Student: The target is a nuclear transport factor 2 family protein from Microbacterium.

Target sequence: MDELTWQDLQEIQELKAQYFYWMDNKKWEALRRVFTDDARFEGFPFEMTGPDDWVDGLRSFFTGVVSQHRGTNPRFRQVADRKVRGIWSMTDHLTWEPDAKVYRGIEIPGMYGLYGYGYYEEEYVRTEAGWRIEFMRLTRVRIDPLVDLKVPTPAYDTPAPTLDWV

Starting nanobody: QVQLQESGGGLVQPGGSLRLSCAASGRLSDYDVKSWFRQAPGKEREFVAVAIWDINYTFYADSVQGRFTVSRDDAKNTVYLQMNSLKPEDTAVYYCAIDRQVSPKNIKGYWGQGTQVTVSS

Here is the predicted structure of the unmutated complex.
């Protein structure tokens, strides 16, 4: 079994950073490429058939949502040749316009967003194209509904992020 | 799939109280969006209350805020609407509704048949 390198860990961390960035910027085709074709998912109260189904659901669910996801404090363990397990602390901040159908595709009166806390538990595999996620489990520890009508925006126009900066 | 049956409606004097029950035939998940609606004669159906237990969220229409409370009894698989300080304008058929995510992008809605509440002297 080949030893896991520092470069492998850096590449896995880059992969997860891309997962968050593509999701927050609604780049669904790029997000899909983060996963292997046989990726498996757990931690959801509904049936799911694979990564295409997952990404398609996110596309639908995040219409009209401004999201910012963060993963921090990762821990990794090599569990087989070319296979690593990781765990991340996760937070997310979602906001949406009043009357949007965003929380699980459902309009929720009085709710204009949420702040969430939980964990990603994942498995990564090294493929010919690089590291990919082949298993992802999201556990939700806490969700705080946002009930204030308006979050202040910057006083001046600011540029959108340059998606290909790196 | 879930079948919903409301009960507990009836005739009550202004200022009185009633507790509506919504019994579900299938197990209710904490993730389900549980709502109460009402429809008065000649009016469109209107939102009354919503509860989502997994995030400890409840919300009430302005017209009932402070008078109505949603609760549950998990052992009986039942959602309640406690209605206090009832007014004639609360007269309506009351409906229980559940919205459930059944796949990454598919939502199923379930409705009860309704229970009549009449507030009259």
């Amino acid at each position: 079994m080949d030893e896991l390198t520092w470069q492998d860990l850096q590449e896995i961390q880059e992969l997860k950073a891309q997962y968050f960035y593509w999701m927050d910027n609604k780049k669904w085709e790029a997000l899909r490429r983060v996963f292997t074709d046989d990726a498996r998912f757990e931690g959801f109260p509904f049936e799911m058939t694979g990564p295409d189904d997952w990404v398609d659901g996110l596309r639908s669910f995040f219409t009209g949502v401004v999201s910012q996801h963060r993963g921090t404090n990762p821990r990794f363990r090599q569990v087989a040749d070319r296979k690593v397990r990781g765990i991340w602390s996760m937070t997310d901040h979602l906001t949406w316009e009043p009357d949007a159908k965003v929380y699980r595709g459902i309009e929720i009166p009085g709710m204009y967003g949420l702040y969430g806390y939980g964990y990603y538990e994942e498995e990564y595999v090294r493929t010919e194209a690089g590291w990919r996620i082949e298993f992802m489990r999201l556990t939700r520890v806490r969700i705080d509904p946002l009930v204030d009508l308006k979050v202040p925006t910057p006083a001046y126009d600011t540029p959108a992020p340059t998606l290909d900066w790196v | 799939q879930v079948q919903l049956q409301e009960s507990g409606g009836g005739l009550v004097q202004p200022g009185g109280s009633l507790r509506l029950s919504c019994a579900a035939s299938g197990r209710l998940s904490d993730y389900d969006v549980k709502s109460w609606f009402r429809q008065a004669p000649g009016k469109e159906r209107e939102f009354v209350a919503v509860a989502i237990w997994d995030i400890n969220y409840t919300f009430y229409a302005d017209s009932v805020q402070g008078r109505f409370t949603v609760s549950r009894d998990d052992a009986k698989n039942t959602v309640y609407l406690q209605m206090n300080s009832l007014k004639p304008e609360d007269t309506a058929v009351y409906y229980c509704a559940i919205d459930r995510q059944v796949s990454p992008k598919n939502i199923k809605g379930y409705w009860g048949q309704g229970t009549q509440v009449t507030v009259s002297s």

Every structure and effect on binding here is a computed prediction, not a measurement.

Is there any binding benefit from I55V, F59W and S103A, numbering sequentially along the nanobody?

Tutor: None; they are a large predicted liability. In CDR2, I55 rests against target Y103, M111, I143 and P145, and F59 against P109 and G110, while CDR3's S103 only grazes the target. The variant cannot be placed reliably, and no single swap can be blamed.

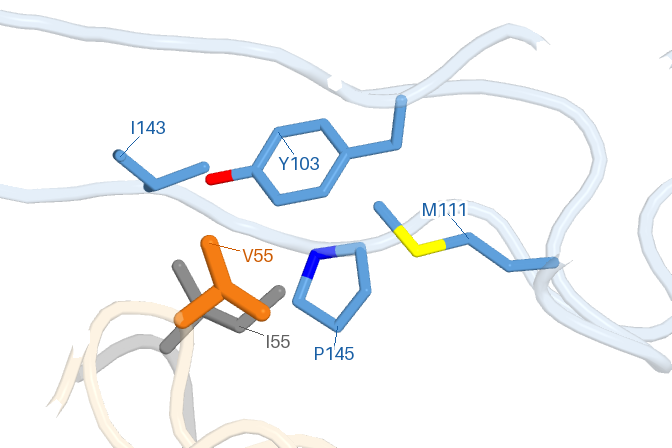
I55V beside target Y103, M111, I143 and P145, with the old side chain gray, the new one orange and target residues blue. The close-ups each come from a single predicted structure, whose polar contacts are dashed; the text counts only contacts that most of the models share.

Student: Rank I55F, Y57D and F59V against the parent sequence: which binds more strongly?

Tutor: The parent sequence, by a wide predicted margin. Its Y57 lies against target I108, M111 and P145. No dependable complex emerges for the variant, perhaps partly because aspartate brings charge to that greasy patch.

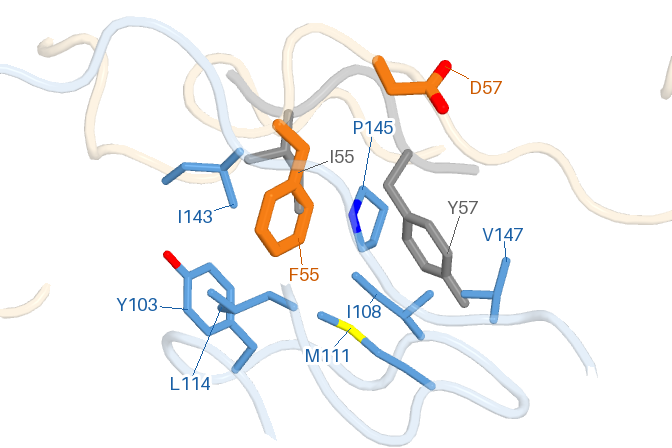
I55F and Y57D near target Y103, I108, M111 and P145.

Student: True or false: Y57F strengthens binding.

Tutor: False; predicted binding weakens. Phenylalanine keeps the packing but loses tyrosine's hydrogen bonds to the backbone of target P109, G110 and M111. The hydroxyl probably helps seat the ring.

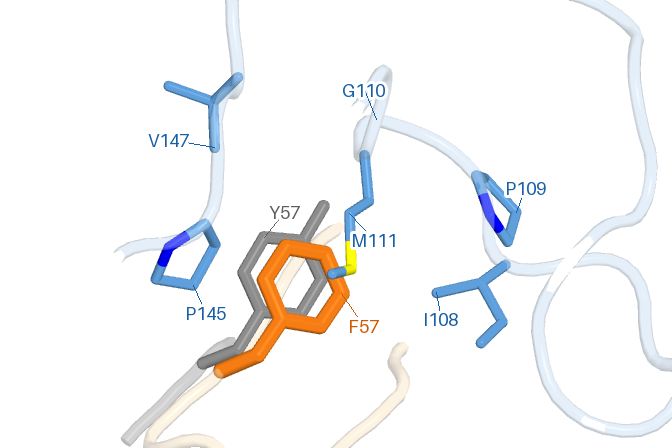
Y57F with target I108, P109, G110 and M111.

Student: Is the V33P, V102I and I107L variant stronger or weaker?

Tutor: Much weaker, as modelled. In the parent sequence, V33 in CDR1 and I107 in CDR3 both touch target I106, while binder V102 hardly participates. The variant has no trustworthy placement to show what changes.

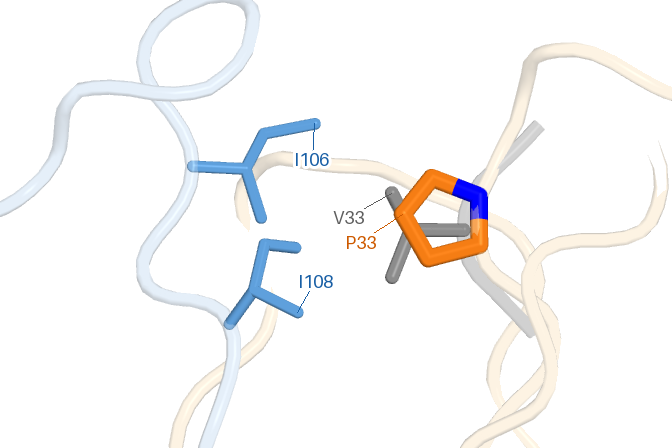
V33P laid onto the earlier design's pose, beside target I106 and I108.

Student: Any benefit from S103P?

Tutor: None; predicted binding falls sharply, leaving no reliable complex. S103 only brushes target F46 and E47, so contacts explain little. Proline may restrict CDR3 to an unsuitable shape.

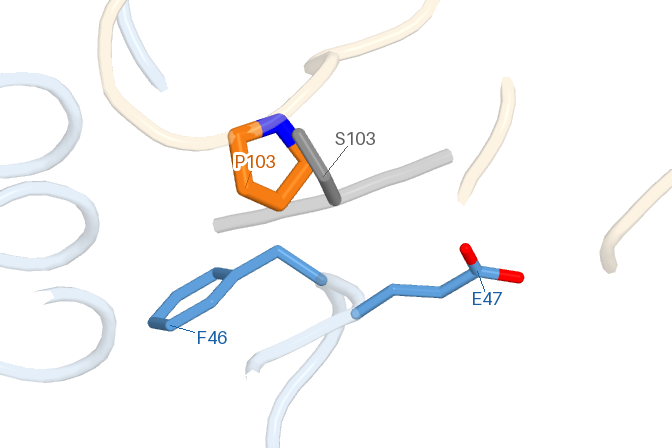
S103P near target F46 and E47.

Student: How does Y57E, F59K and V102D rank against the parent sequence?

Tutor: Far below it in predicted binding, with no convincing fit. All three swaps add charges, and two remove rings from around target I108 and P109, a surface that probably prefers nonpolar partners.

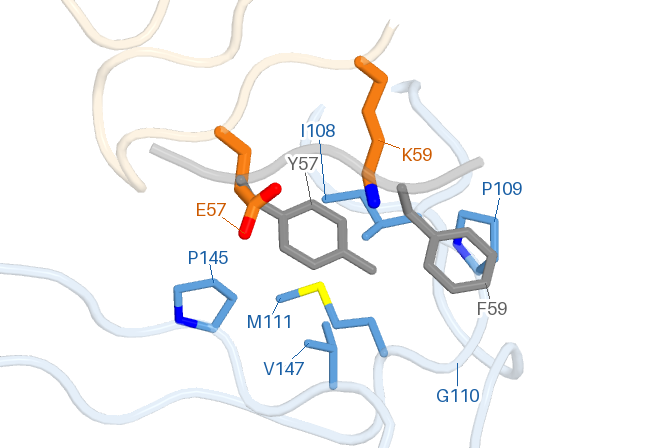
Y57E and F59K near target I108, P109, M111 and P145.

Student: True or false: Y31F strengthens binding.

Tutor: False; modelled binding gets much weaker. Y31 in CDR1 contacts target P45 and R104, with a backbone hydrogen bond to R104. Those contacts don't explain why removing a hydroxyl leaves the binder without a clear placement.

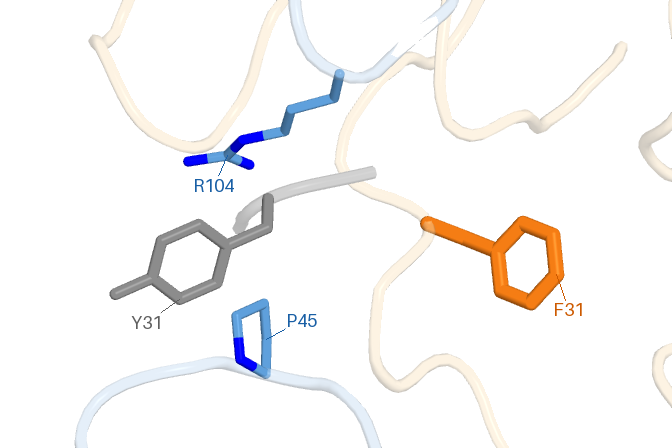
Y31F laid onto the earlier design's pose, beside target P45 and R104.

Student: Is Y31F with V33P and T58S stronger or weaker?

Tutor: Stronger in the prediction, and it becomes the parent sequence. F31 keeps target P45 and R104 and adds G43, F44 and R140. P33 meets target R104 and I106, where valine met I106 and I108. Binder position 58 makes no lasting contact either way. Y31F and V33P each appear in earlier losing variants, so the swaps seem to depend on one another.

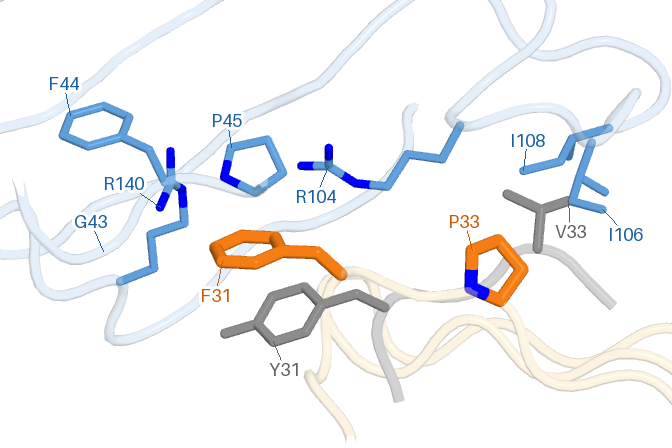
Y31F and V33P with target G43, F44, P45, R104 and I106.

Student: Any benefit from D99N?

Tutor: Yes, a predicted benefit, and the swap is kept. D99 in CDR3 only skims target R104 and I106, whereas N99 hydrogen-bonds to the backbone of target R104 and G105. An amide can donate hydrogen bonds that a carboxylate cannot, which likely explains the gain.

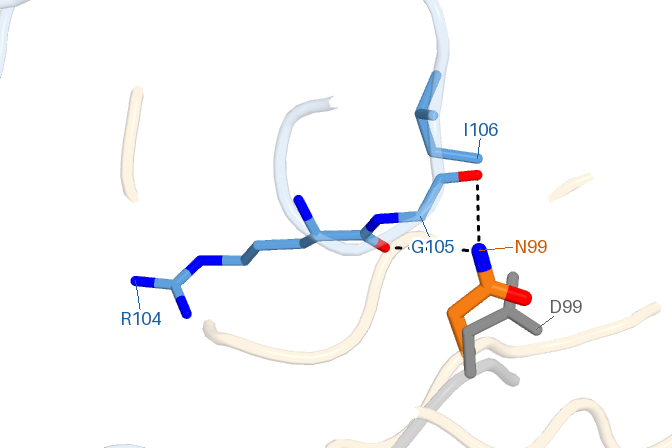
D99N beside target R104, G105 and I106.

Student: Rank V50P, Y57I and S103I against the parent sequence.

Tutor: The parent sequence is predicted to bind far more strongly. Its V50 touches target I106, and Y57 covers target I108, P145 and V147. The variant finds no settled position; a proline-distorted strand or the missing ring could contribute.

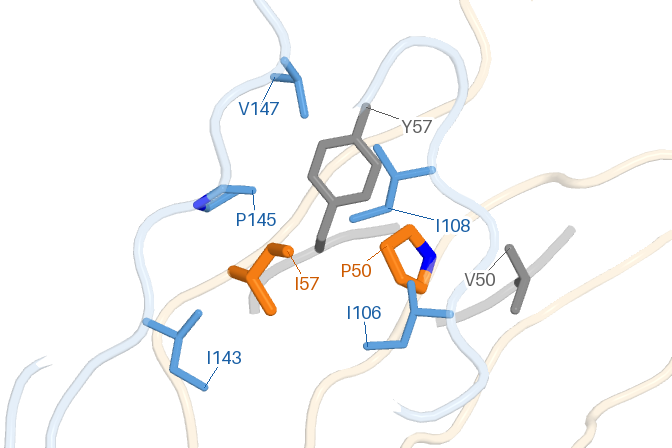
Y57I and V50P near target I106, I108, P145 and V147.

Student: True or false: I52V, P104A and G109D strengthen binding.

Tutor: False; predicted binding is essentially unchanged, so the parent sequence stays. Shortening CDR2's I52 keeps target Y103 and I106 but drops I108. In CDR3, A104 retains target F46 and trades D53 for D56, position 109 stays clear of the target, and N99 loses its hydrogen bonds.

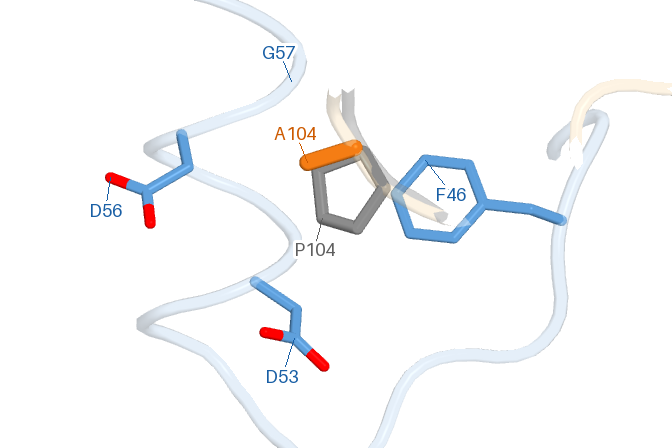
P104A with target F46, D53 and D56.

Student: Is Q101L stronger or weaker?

Tutor: Weaker, as computed. In CDR3, leucine keeps glutamine's contacts with target P45 and F46 and adds R104, but binder D54 loses its hydrogen bond and packing with target Y103. Glutamine may better preserve the overall fit.

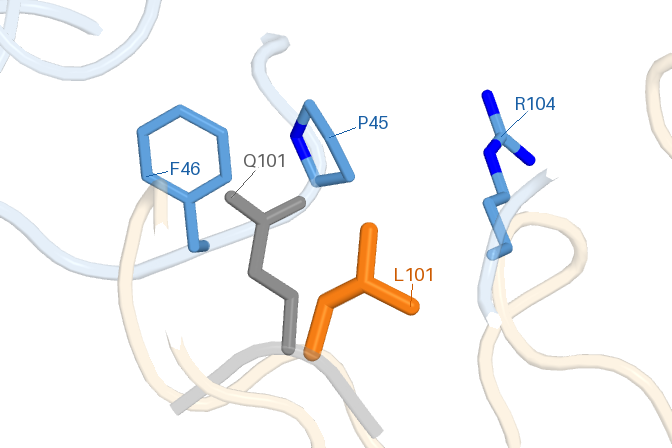
Q101L beside target P45, F46 and R104.

Student: Any benefit from F59V?

Tutor: No predicted benefit, no harm, and it isn't kept. Valine gives up target I106 but still reaches I108 and P109, suggesting that a smaller nonpolar side chain suffices.

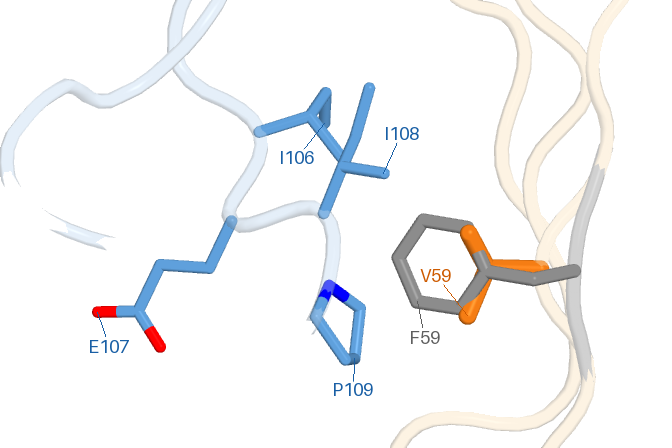
F59V beside target I106, I108 and P109.

Student: Which binds more strongly, the parent sequence or K34S, I52V and P104A?

Tutor: The parent sequence, by far, in the prediction. V52 retains only target Y103, and A104 only target F46, while F31 loses target G43, F44 and P45. Binder position 34 makes no steady contact, so the combination may shift the loops indirectly.

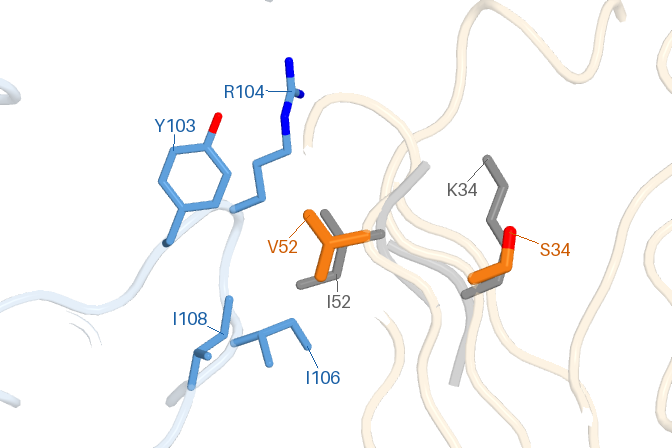
I52V and K34S with target Y103, R104, I106 and I108.

Student: True or false: I52T, I55L and S103W strengthen binding.

Tutor: False; expected binding drops steeply. L55 adds target L114 and W103 reaches target D53, but T52 disengages, binder D54 loses its packing against target R104, and Y57 leaves target V147. The new contacts apparently don't compensate.

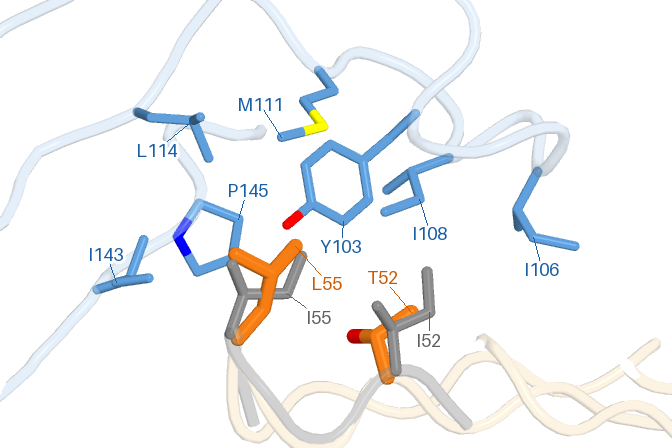
I55L and I52T near target Y103, I106, L114 and I143.

Student: Is I52T alone stronger or weaker?

Tutor: Neither; it is predicted to be about on par, and isn't adopted. Threonine merely grazes target Y103 and I106, but binder Q101 gains a hydrogen bond to target R104, possibly offsetting that. This swap alone doesn't account for the previous drop.

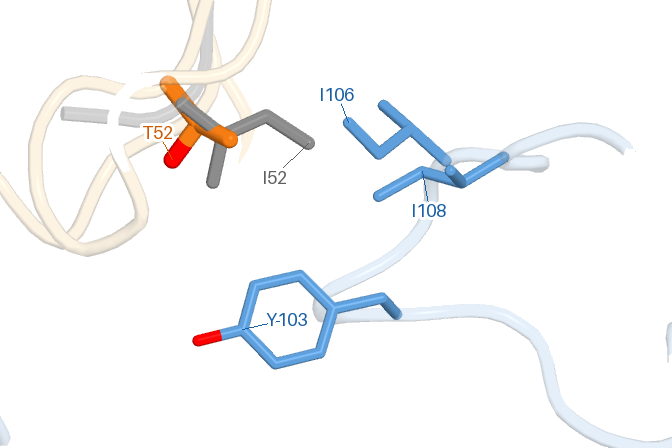
I52T beside target Y103, I106 and I108.

Student: Any benefit from D30S, K34S and P104A?

Tutor: Yes, a predicted benefit, and all three carry forward. A104 touches target F46 and D56, where proline touched F46 and D53. Neither CDR1 position holds the target before or after. The contacts don't explain the gain, and no swap can be credited alone.

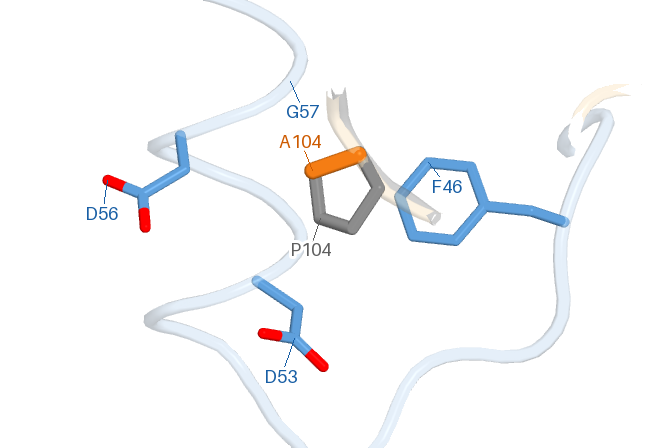
P104A near target F46, D53, D56 and G57.

Student: Rank Y57F against this parent sequence.

Tutor: The parent sequence binds much more strongly, as modelled. Y57 spans target I108, P145 and V147, whereas F57 keeps only P145, and binder D54 loses its hydrogen bond to target Y103. Again the hydroxyl seems to help position the ring.

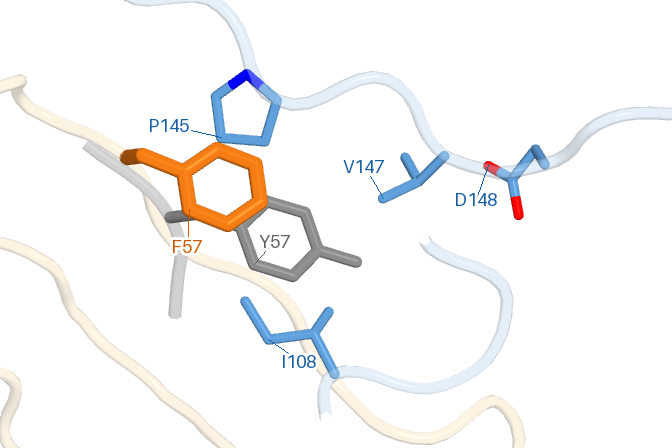
Y57F with target I108, P145 and V147.

Student: Which design comes out best overall?

Tutor: The one carrying D30S, Y31F, V33P, K34S, T58S, D99N and P104A, which is predicted to bind far better than the start and has a confidently modelled interface.

Its sequence: QVQLQESGGGLVQPGGSLRLSCAASGRLSSFDPSSWFRQAPGKEREFVAVAIWDINYSFYADSVQGRFTVSRDDAKNTVYLQMNSLKPEDTAVYYCAINRQVSAKNIKGYWGQGTQVTVSS

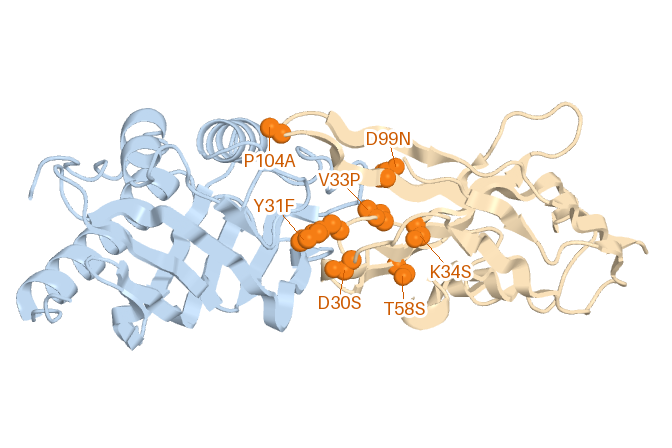
The final complex, with the target pale blue, the binder pale orange and side chains that differ from the start as orange spheres.

Student: What does this target want from a binder?

Tutor: The predictions favor nonpolar cover for target Y103, I106, I108 and P145, supplied by binder V50, I52, I55, Y57 and F59. Tyrosine is preferred at 57, while 52 tolerates threonine and 59 valine. In CDR1, they favor F31 against target G43 through P45 and P33 against target R104 and I106, when introduced together with S58.

They also favor well-placed polar groups: an amide at binder 99 for the backbone of target R104 and G105, aspartate at 54 to hydrogen-bond with target Y103 and form a salt bridge with R104, and glutamine over leucine at binder 101. A small alanine at binder 104 is enough beside target F46.

They argue against phenylalanine at binder 57, proline at 103, Y31F alone, and combinations that put charges at 57 and 59.